Reshaping a minibinder against the sensor protein SpaK

A phenylalanine in a loop of the target, held against a helix of the binder, was the landmark of this site. The target was the subtilin biosynthesis sensor protein SpaK from unclassified Lachnospiraceae, or possibly one domain of it. Every structure and binding effect described here was computed, and none was measured.

Target sequence: MTYTTNNELEHFAFDEAVVDNIRRSFGGDAVHVILDNVRILPENSCNRDIRTMRTNGLDLQLLDAKIENIVEEGYQLYDADFKPYKRVEDRDLPPEEIDDMLVKLRGWQLDNITQEGQLITVHLRGDDHTFRVEIEVKGGSTQSWERFMTLD

Starting minibinder, 86 residues: SEEDEEGERRRRFFFRFPGGATARVIVITRVDDGEEDDRNTVYMVHSRGVSEEVVRLILRLLRENKGRPDEEEIVQREVDEYLRRQ

A model of the two together, with the target as the first chain:
Amino acid sequence: MTYTTNNELEHFAFDEAVVDNIRRSFGGDAVHVILDNVRILPENSCNRDIRTMRTNGLDLQLLDAKIENIVEEGYQLYDADFKPYKRVEDRDLPPEEIDDMLVKLRGWQLDNITQEGQLITVHLRGDDHTFRVEIEVKGGSTQSWERFMTLD
Amino acid sequence: SEEDEEGERRRRFFFRFPGGATARVIVITRVDDGEEDDRNTVYMVHSRGVSEEVVRLILRLLRENKGRPDEEEIVQREVDEYLRRQ
């Protein structure tokens, strides 16, 4: 059985989720963010339990959407006295590198998915790097999954 | 491994902050040489939308609690309390 919700992004928790894939739809008019270990909050319209549940293989489909940018996030170095002494700036990936990076991001852990207006941002962390994927979304979103699992 | 005999030890910390419509995560990597006095310690901080004051508070708390098995949880709790009192 497939469960589906529309525009219920806030009724999930994405921290600690793992990205399986971020891809464009066949026609190029949608973006799919496929996630494991997503928590489904009691407020979700398909959740009939009084508690948070979870799922793997959640398909977050972003409609009328395009990937605008992938940013390798910068950082600040501090010395032993907590004084800042070197800054590495954010780096926008060249557009031609975006598709290769989407493949490299498979298996990375999410910090969160945030939305500001029509901009949805997927925040990802690896061992020594953080990235964000910035997606312009004009058509809203759907969330689809196959089952509810209890929390471990 | 962060215990490599090249004399460099690395530990990574993740701290969460409430941010209205968005939650923020700060990632801190502490790199030290294993010496007791911490004079050569460097911190690499990935942060967004968090003040310099809060970052320095976190770094101070990390030094004060270094070596405790629940170091990350202690620091997160102390920062949460600090922000609540503002």
């Amino acid at each position: 059985m497939t469960y589906t919700t529309n525009n219920e992004l806030e009724h999930f928790a994405f921290d600690e989720a793992v990205v399986d894939n971020i891809r464009r739809s066949f026609g190029g008019d949608a973006v799919h963010v496929i996630l494991d270990n997503v928590r489904i909050l009691p407020e979700n319209s398909c959740n009939r339990d009084i508690r948070t549940m979870r799922t793997n293989g959640l398909d977050l489909q972003l409609l009328d959407a395009k990937i605008e940018n992938i940013v390798e996030e910068g950082y600040q170095l501090y010395d032993a006295d907590f004084k800042p002494y070197k800054r590495v700036e954010d780096r926008d990936l060249p557009p031609e590198e975006i598709d290769d990076m989407l493949v490299k991001l498979r298996g990375w852990q999410l910090d969160n998915i945030t939305q500001e207006g029509q901009l949805i941002t997927v925040h990802l962390r690896g061992d020594d790097h953080t990235f964000r994927v910035e997606i312009e979304v004009k058509g809203g979103s759907t969330q689809s999954w196959e089952r509810f699992m209890t929390l471990d | 491994s962060e215990e490599d005999e090249e004399g460099e030890r690395r530990r990574r910390f993740f701290f969460r902050f409430p941010g209205g419509a968005t939650a923020r995560v700060i990632v801190i990597t502490r790199v030290d040489d294993g010496e007791e006095d911490d004079r050569n310690t460097v911190y690499m901080v990935h942060s967004r939308g968090v003040s310099e004051e809060v970052v320095r508070l976190i770094l101070r708390l990390l030094r004060e609690n270094k070596g405790r098995p629940d170091e990350e949880e202690i620091v997160q709790r102390e920062v949460d309390e600090y922000l609540r009192r503002q």

In the starting model, the binder's first helix lay against that phenylalanine, target F82, and nearby Y78. The binder's third strand paired with a target strand, and backbone hydrogen bonds joined binder T41, Y43 and V45 to target A80, Y78 and Q76, respectively. Its first strand reached the target segment from R125 to D128. Each round applied its changes to the best design so far.

1. E35D+V42T+M44E left the prediction about level and was not kept. On the binder's third strand, T42 still rested on target Y85, and E44 lay against target Y75 and L77 as methionine had, suggesting that both positions could accept polar side chains. Binder loop position 35 had no lasting contact with the target in either form.

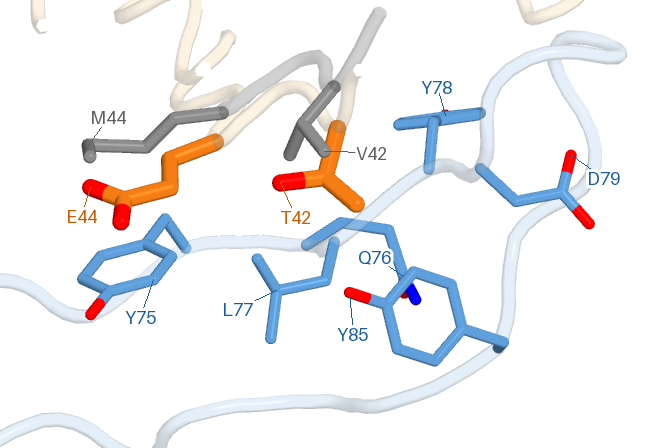
M44E and V42T near target Y75, L77 and Y85, with old side chains in gray, new ones in orange and target residues in blue. In every panel, a dashed line is a polar contact in that particular model; a bond that most other predictions lack is treated as absent in the text.

2. The predicted effect of A23E+V55I+R63Q was neutral, so the starting design stayed. In a binder loop, E23 settled against target N112, which alanine had only grazed. On the first helix, I55 preserved the contact with target Y78, while Q63 stayed on target F82 but lost arginine's hydrogen bond to the A80 backbone.

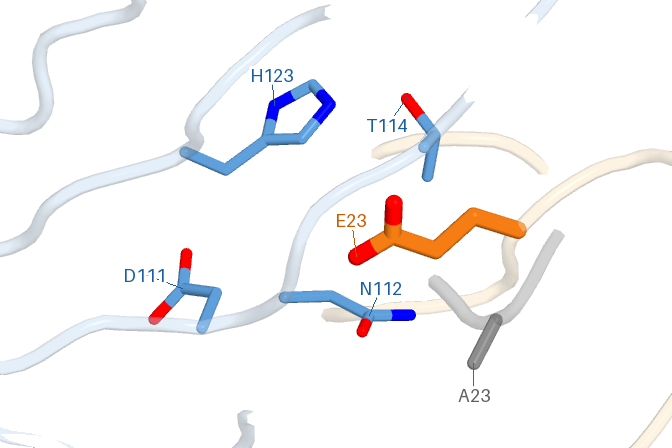
A23E beside target D111, N112, T114 and H123.

3. R12L+R16N+V45A came out about even and was set aside. On the binder's first strand, L12 exchanged hydrogen bonds to the backbone of target G126 and D127 for contact with R125, and N16 bonded to target N112. Binder A45 retained valine's strand pairing and its contact with target Y78. The binder shifted its pose without a predicted gain.

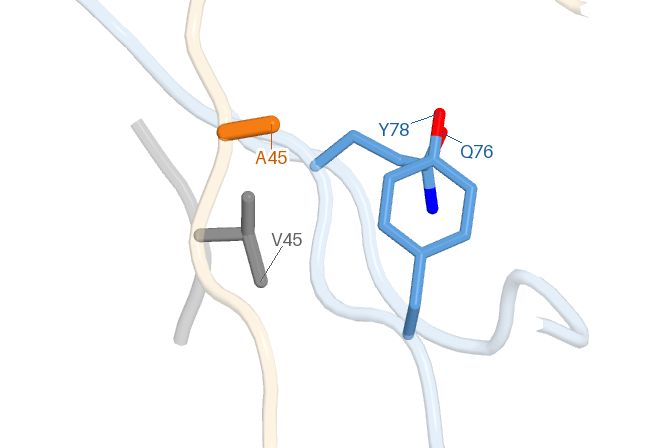
V45A next to target Q76 and Y78.

4. A23H+Y43I+V45A was computed to be unfavorable and was dropped. Binder H23 only brushed the target, while I43 and A45 kept the strand pairing and the contacts with target Y78. Binder I43 also still touched target F82, so the contacts explained little, although binder V42 left target Y85. Since V45A had been tolerated in round 3, losing the broad ring of Y43 was a plausible but unproven cause.

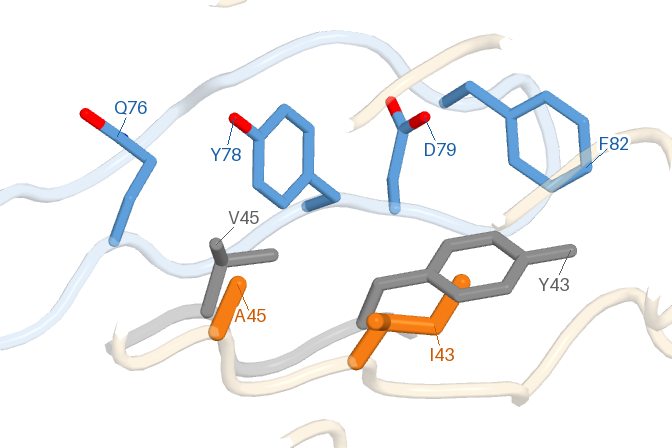
Y43I and V45A with target Q76, Y78, D79 and F82.

5. R63K made no appreciable difference to the prediction, and arginine stayed. Lysine at this binder helix position still leaned on target F82 but made no hydrogen bond to the A80 backbone. As in round 2, that bond appeared dispensable.

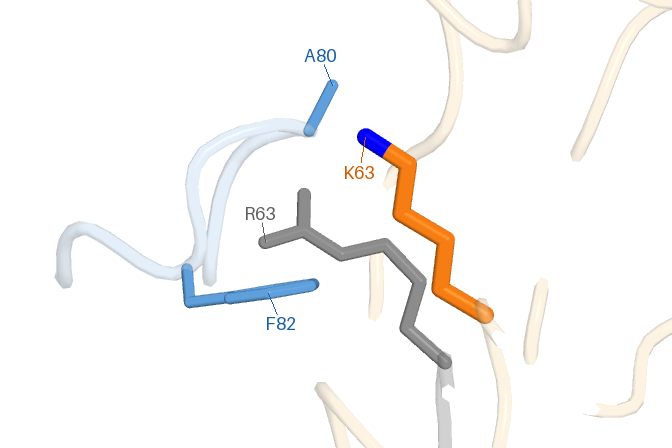
R63K beside target A80 and F82.

6. V25R was neither superior nor inferior by the score and was not adopted. On the binder's second strand, valine had simply touched target D111, whereas arginine added salt bridges to target E73 and D111. Such pairs may gain little overall, because the charges must give up contact with water to form them.

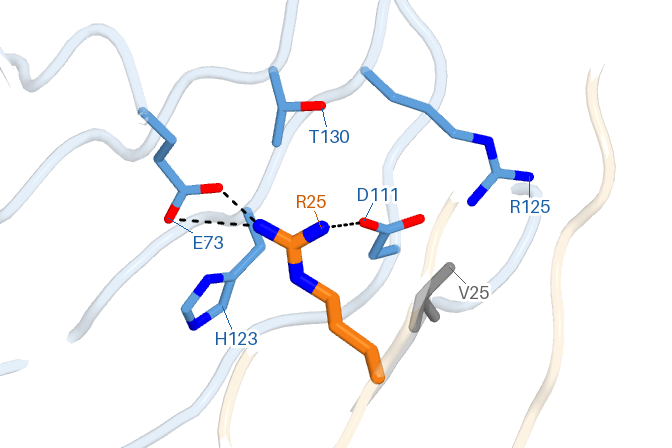
V25R among target E73, D111, H123, R125 and T130.

7. H46Y came out ahead in the prediction and became the best design so far. Histidine on the binder's third strand had touched target Y75 and T130. Tyrosine kept both, extended to target E73, G74 and H129, and hydrogen-bonded to the D128 backbone. The longer side chain probably filled this space better, with a ring for packing and a hydroxyl able to reach the target loop.

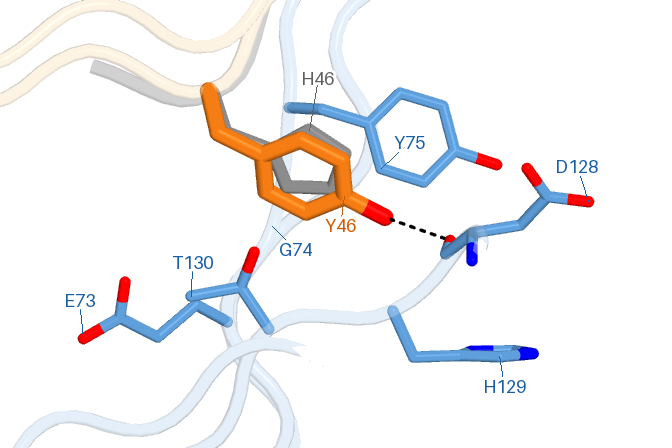
H46Y among target E73, G74, Y75, D128, H129 and T130.

8. With Y46 now in place, R10K was computed to be neutral and was not retained. Lysine on the binder's first strand formed the same salt bridge to target D128 as arginine, so either positive side chain seemed to serve.

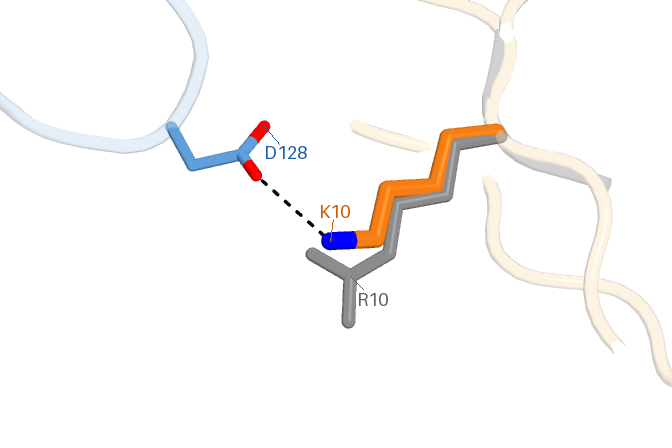
R10K facing target D128.

9. V55I+R56Q+E72G was expected neither to help nor to hurt, and was left out. On the binder's first helix, I55 still met target Y78, and Q56 took over arginine's hydrogen bond to the backbone of target F82. Position 72, on the second helix, made no persistent target contact before or after.

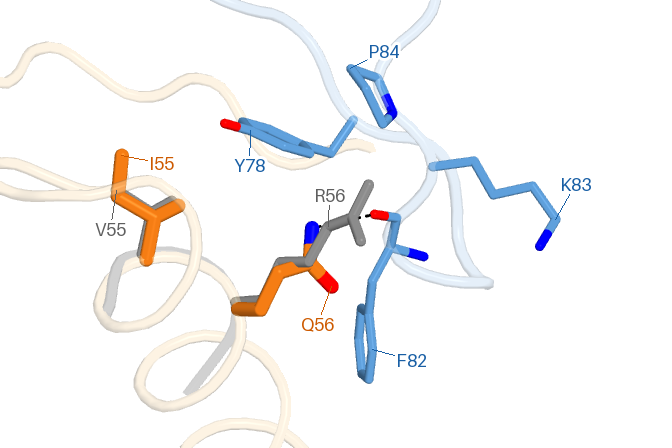
R56Q and V55I near target Y78, F82, K83 and P84.

10. R63Q alone finished about level in the prediction, leaving the best design so far unchanged. Once more the binder lost its bond to target A80 and held its contact with F82. Arginine, lysine and glutamine all have a stretch of methylene groups that can lie on a ring, which may be what mattered here.

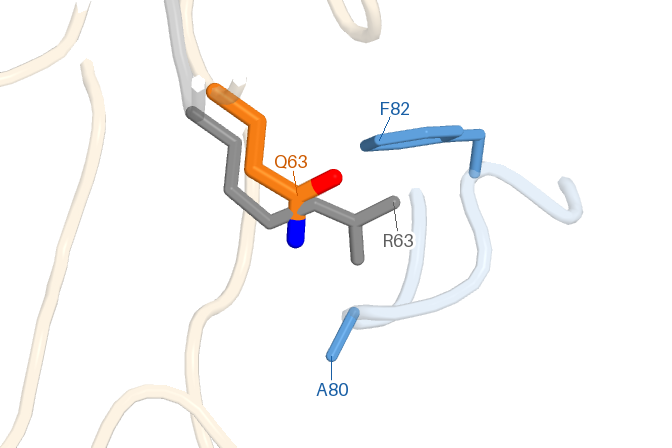
R63Q beside target A80 and F82.

11. For I26F+M44Q+R84A the predicted effect was positive, and all three changes were carried forward. On the binder's second strand, isoleucine had touched target D128, whereas F26 lay against target R125 and T130. Binder Q44 stayed on target Y75 and L77, and binder position 84 had no stable contact. Meanwhile, binder R24 left the like charge of target R125 for salt bridges with E73 and D111, and the backbone of binder A21 bonded to target N112. The new ring may have prompted this rearrangement, but no change was tested alone.

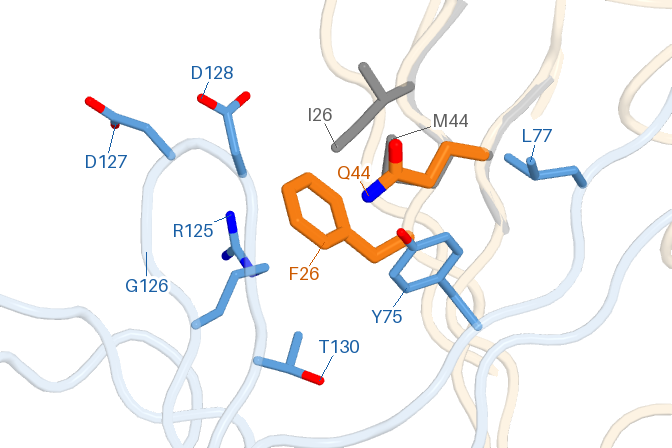
M44Q and I26F with target Y75, L77, R125, D128 and T130.

12. F26Y+Y46F+L59I fell far behind in the prediction and was discarded. Binder F46, lacking a hydroxyl, lost the bond to the backbone of target D128. Binder Y26 moved from target R125 and T130 toward G126 and D127, and binder R24 again approached the like charge of R125. On the helix, I59 kept leucine's contacts. Removing one hydroxyl or adding the other could each have been costly, and their effects could not be separated.

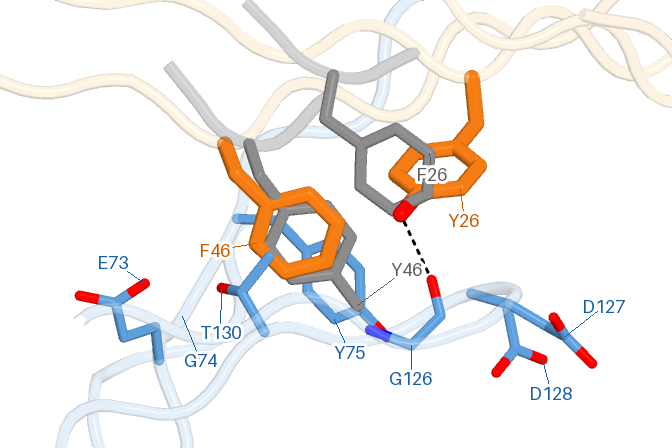
Y46F and F26Y near target E73, Y75, G126, D127, D128 and T130.

13. N40V+Y46L+E52Y was far inferior by the score and was rejected. Binder L46 touched only target E73, giving up tyrosine's broad packing and hydrogen bond. On the first helix, Y52 lay against target Y78 and P84 but lacked glutamate's hydrogen bond to Y78. Binder loop position 40 remained marginal to the interface, so the losses at 46, 52 or both were the likelier causes.

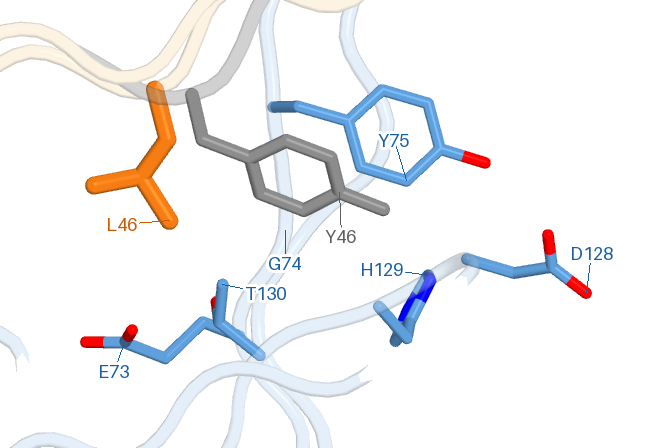
Y46L among target E73, G74, Y75, D128, H129 and T130.

14. T22L was expected to hurt binding greatly, and threonine stayed. This binder loop residue had rested on target H123, but leucine met target D111 instead. Neighboring binder A21 lost its bond to target N112, and binder R10 lost its salt bridge to target D128. The larger side chain seemed to reseat the binder, and new bonds to target E73 and H123 did not compensate.

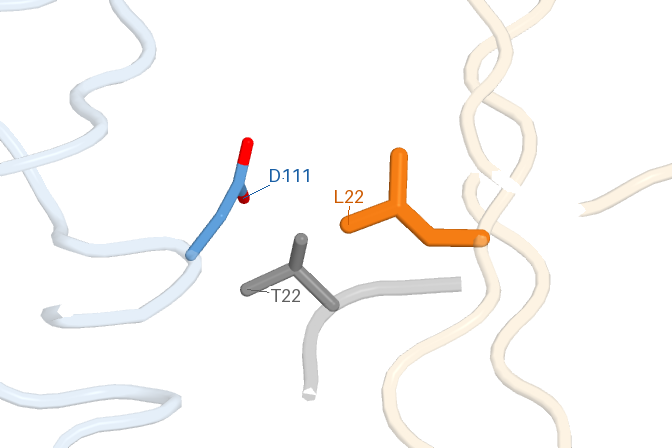
T22L beside target D111, with the old binder laid onto the new pose.

15. E52W was computed to be strongly unfavorable and was not kept. Like tyrosine in round 13, tryptophan touched target Y78 and P84 without the hydrogen bond to Y78. Distant contacts also went, including those of binder A21 with target N112 and binder F26 with target R125. The missing bond, the extra bulk or both probably disturbed the wider fit.

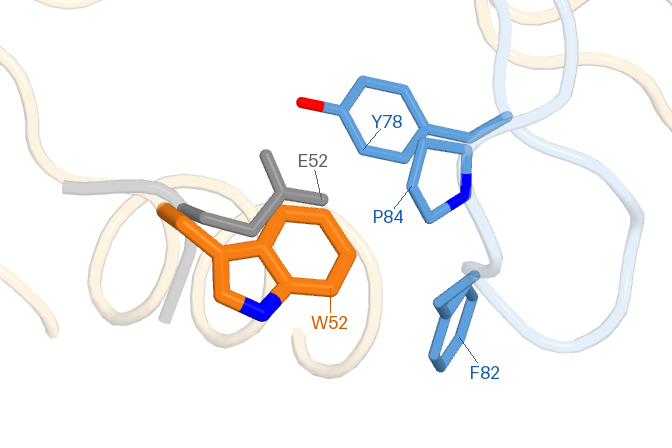
E52W near target Y78, F82 and P84.

16. R10I+R16F+L59E had a large negative predicted effect and was also dropped. Binder I10 gave up the salt bridge to target D128, and F16 lay on target D111 and R125, where arginine had touched D15. On the helix, E59 kept target F82 but lost Y78. Placing a charge against these rings and removing a salt bridge were both plausible costs, though neither was isolated.

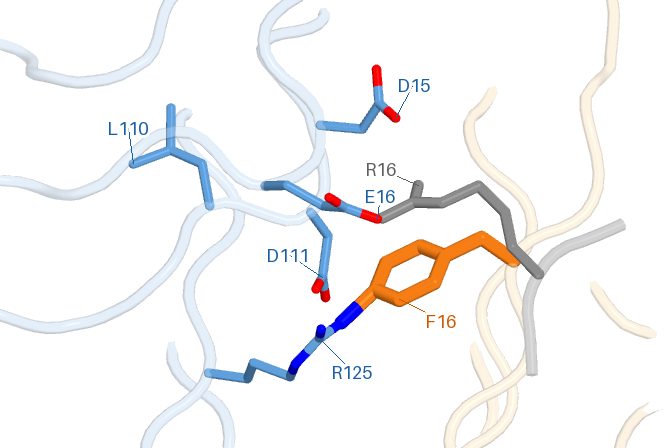
R16F with target D15, E16, L110, D111 and R125.

The best design overall came from round 11 and carried I26F+M44Q+H46Y+R84A. It was far superior to the start by the score, and its interface was predicted with confidence.

Final sequence: SEEDEEGERRRRFFFRFPGGATARVFVITRVDDGEEDDRNTVYQVYSRGVSEEVVRLILRLLRENKGRPDEEEIVQREVDEYLARQ

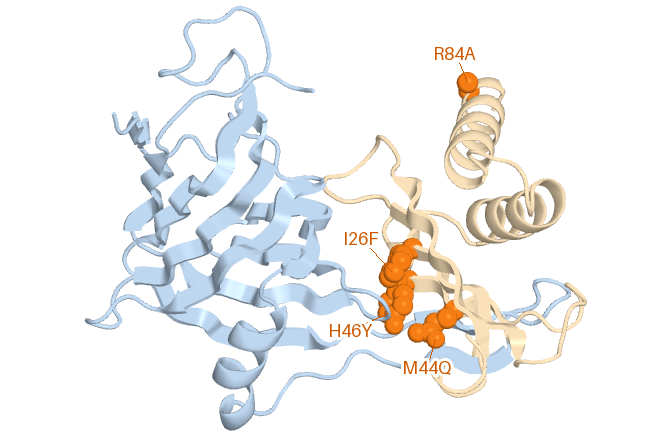
The final complex, with the target in pale blue, the binder in pale orange and the side chains that differ from the start as orange spheres.

Against this target, the predictions favored a binder that paired its backbone at positions 41, 43 and 45 with target A80, Y78 and Q76. The clearest side-chain preference was tyrosine at binder 46, spanning target Y75 and the loop around D128. Phenylalanine at binder 26, against target R125 and T130, belonged to a favored combination in which binder R24 faced acidic E73 and D111. Around target Y78 and F82, the predictions supported keeping hydrogen-bonding E52 in the binder and, less certainly, aromatic Y43 and hydrophobic L59. They also preferred threonine to leucine at binder 22.

Binder positions 42 and 44 tolerated polar residues, 10 accepted either arginine or lysine, and 55, 56 and 63 allowed similar side chains. Extra salt bridges alone brought no predicted gain. The changes to avoid were added hydrophobic bulk at 22 and a large ring at 52. Evidence from combined changes also argued against replacing Y46, adding a hydroxyl at 26, removing the charge at 10 or introducing one at 59.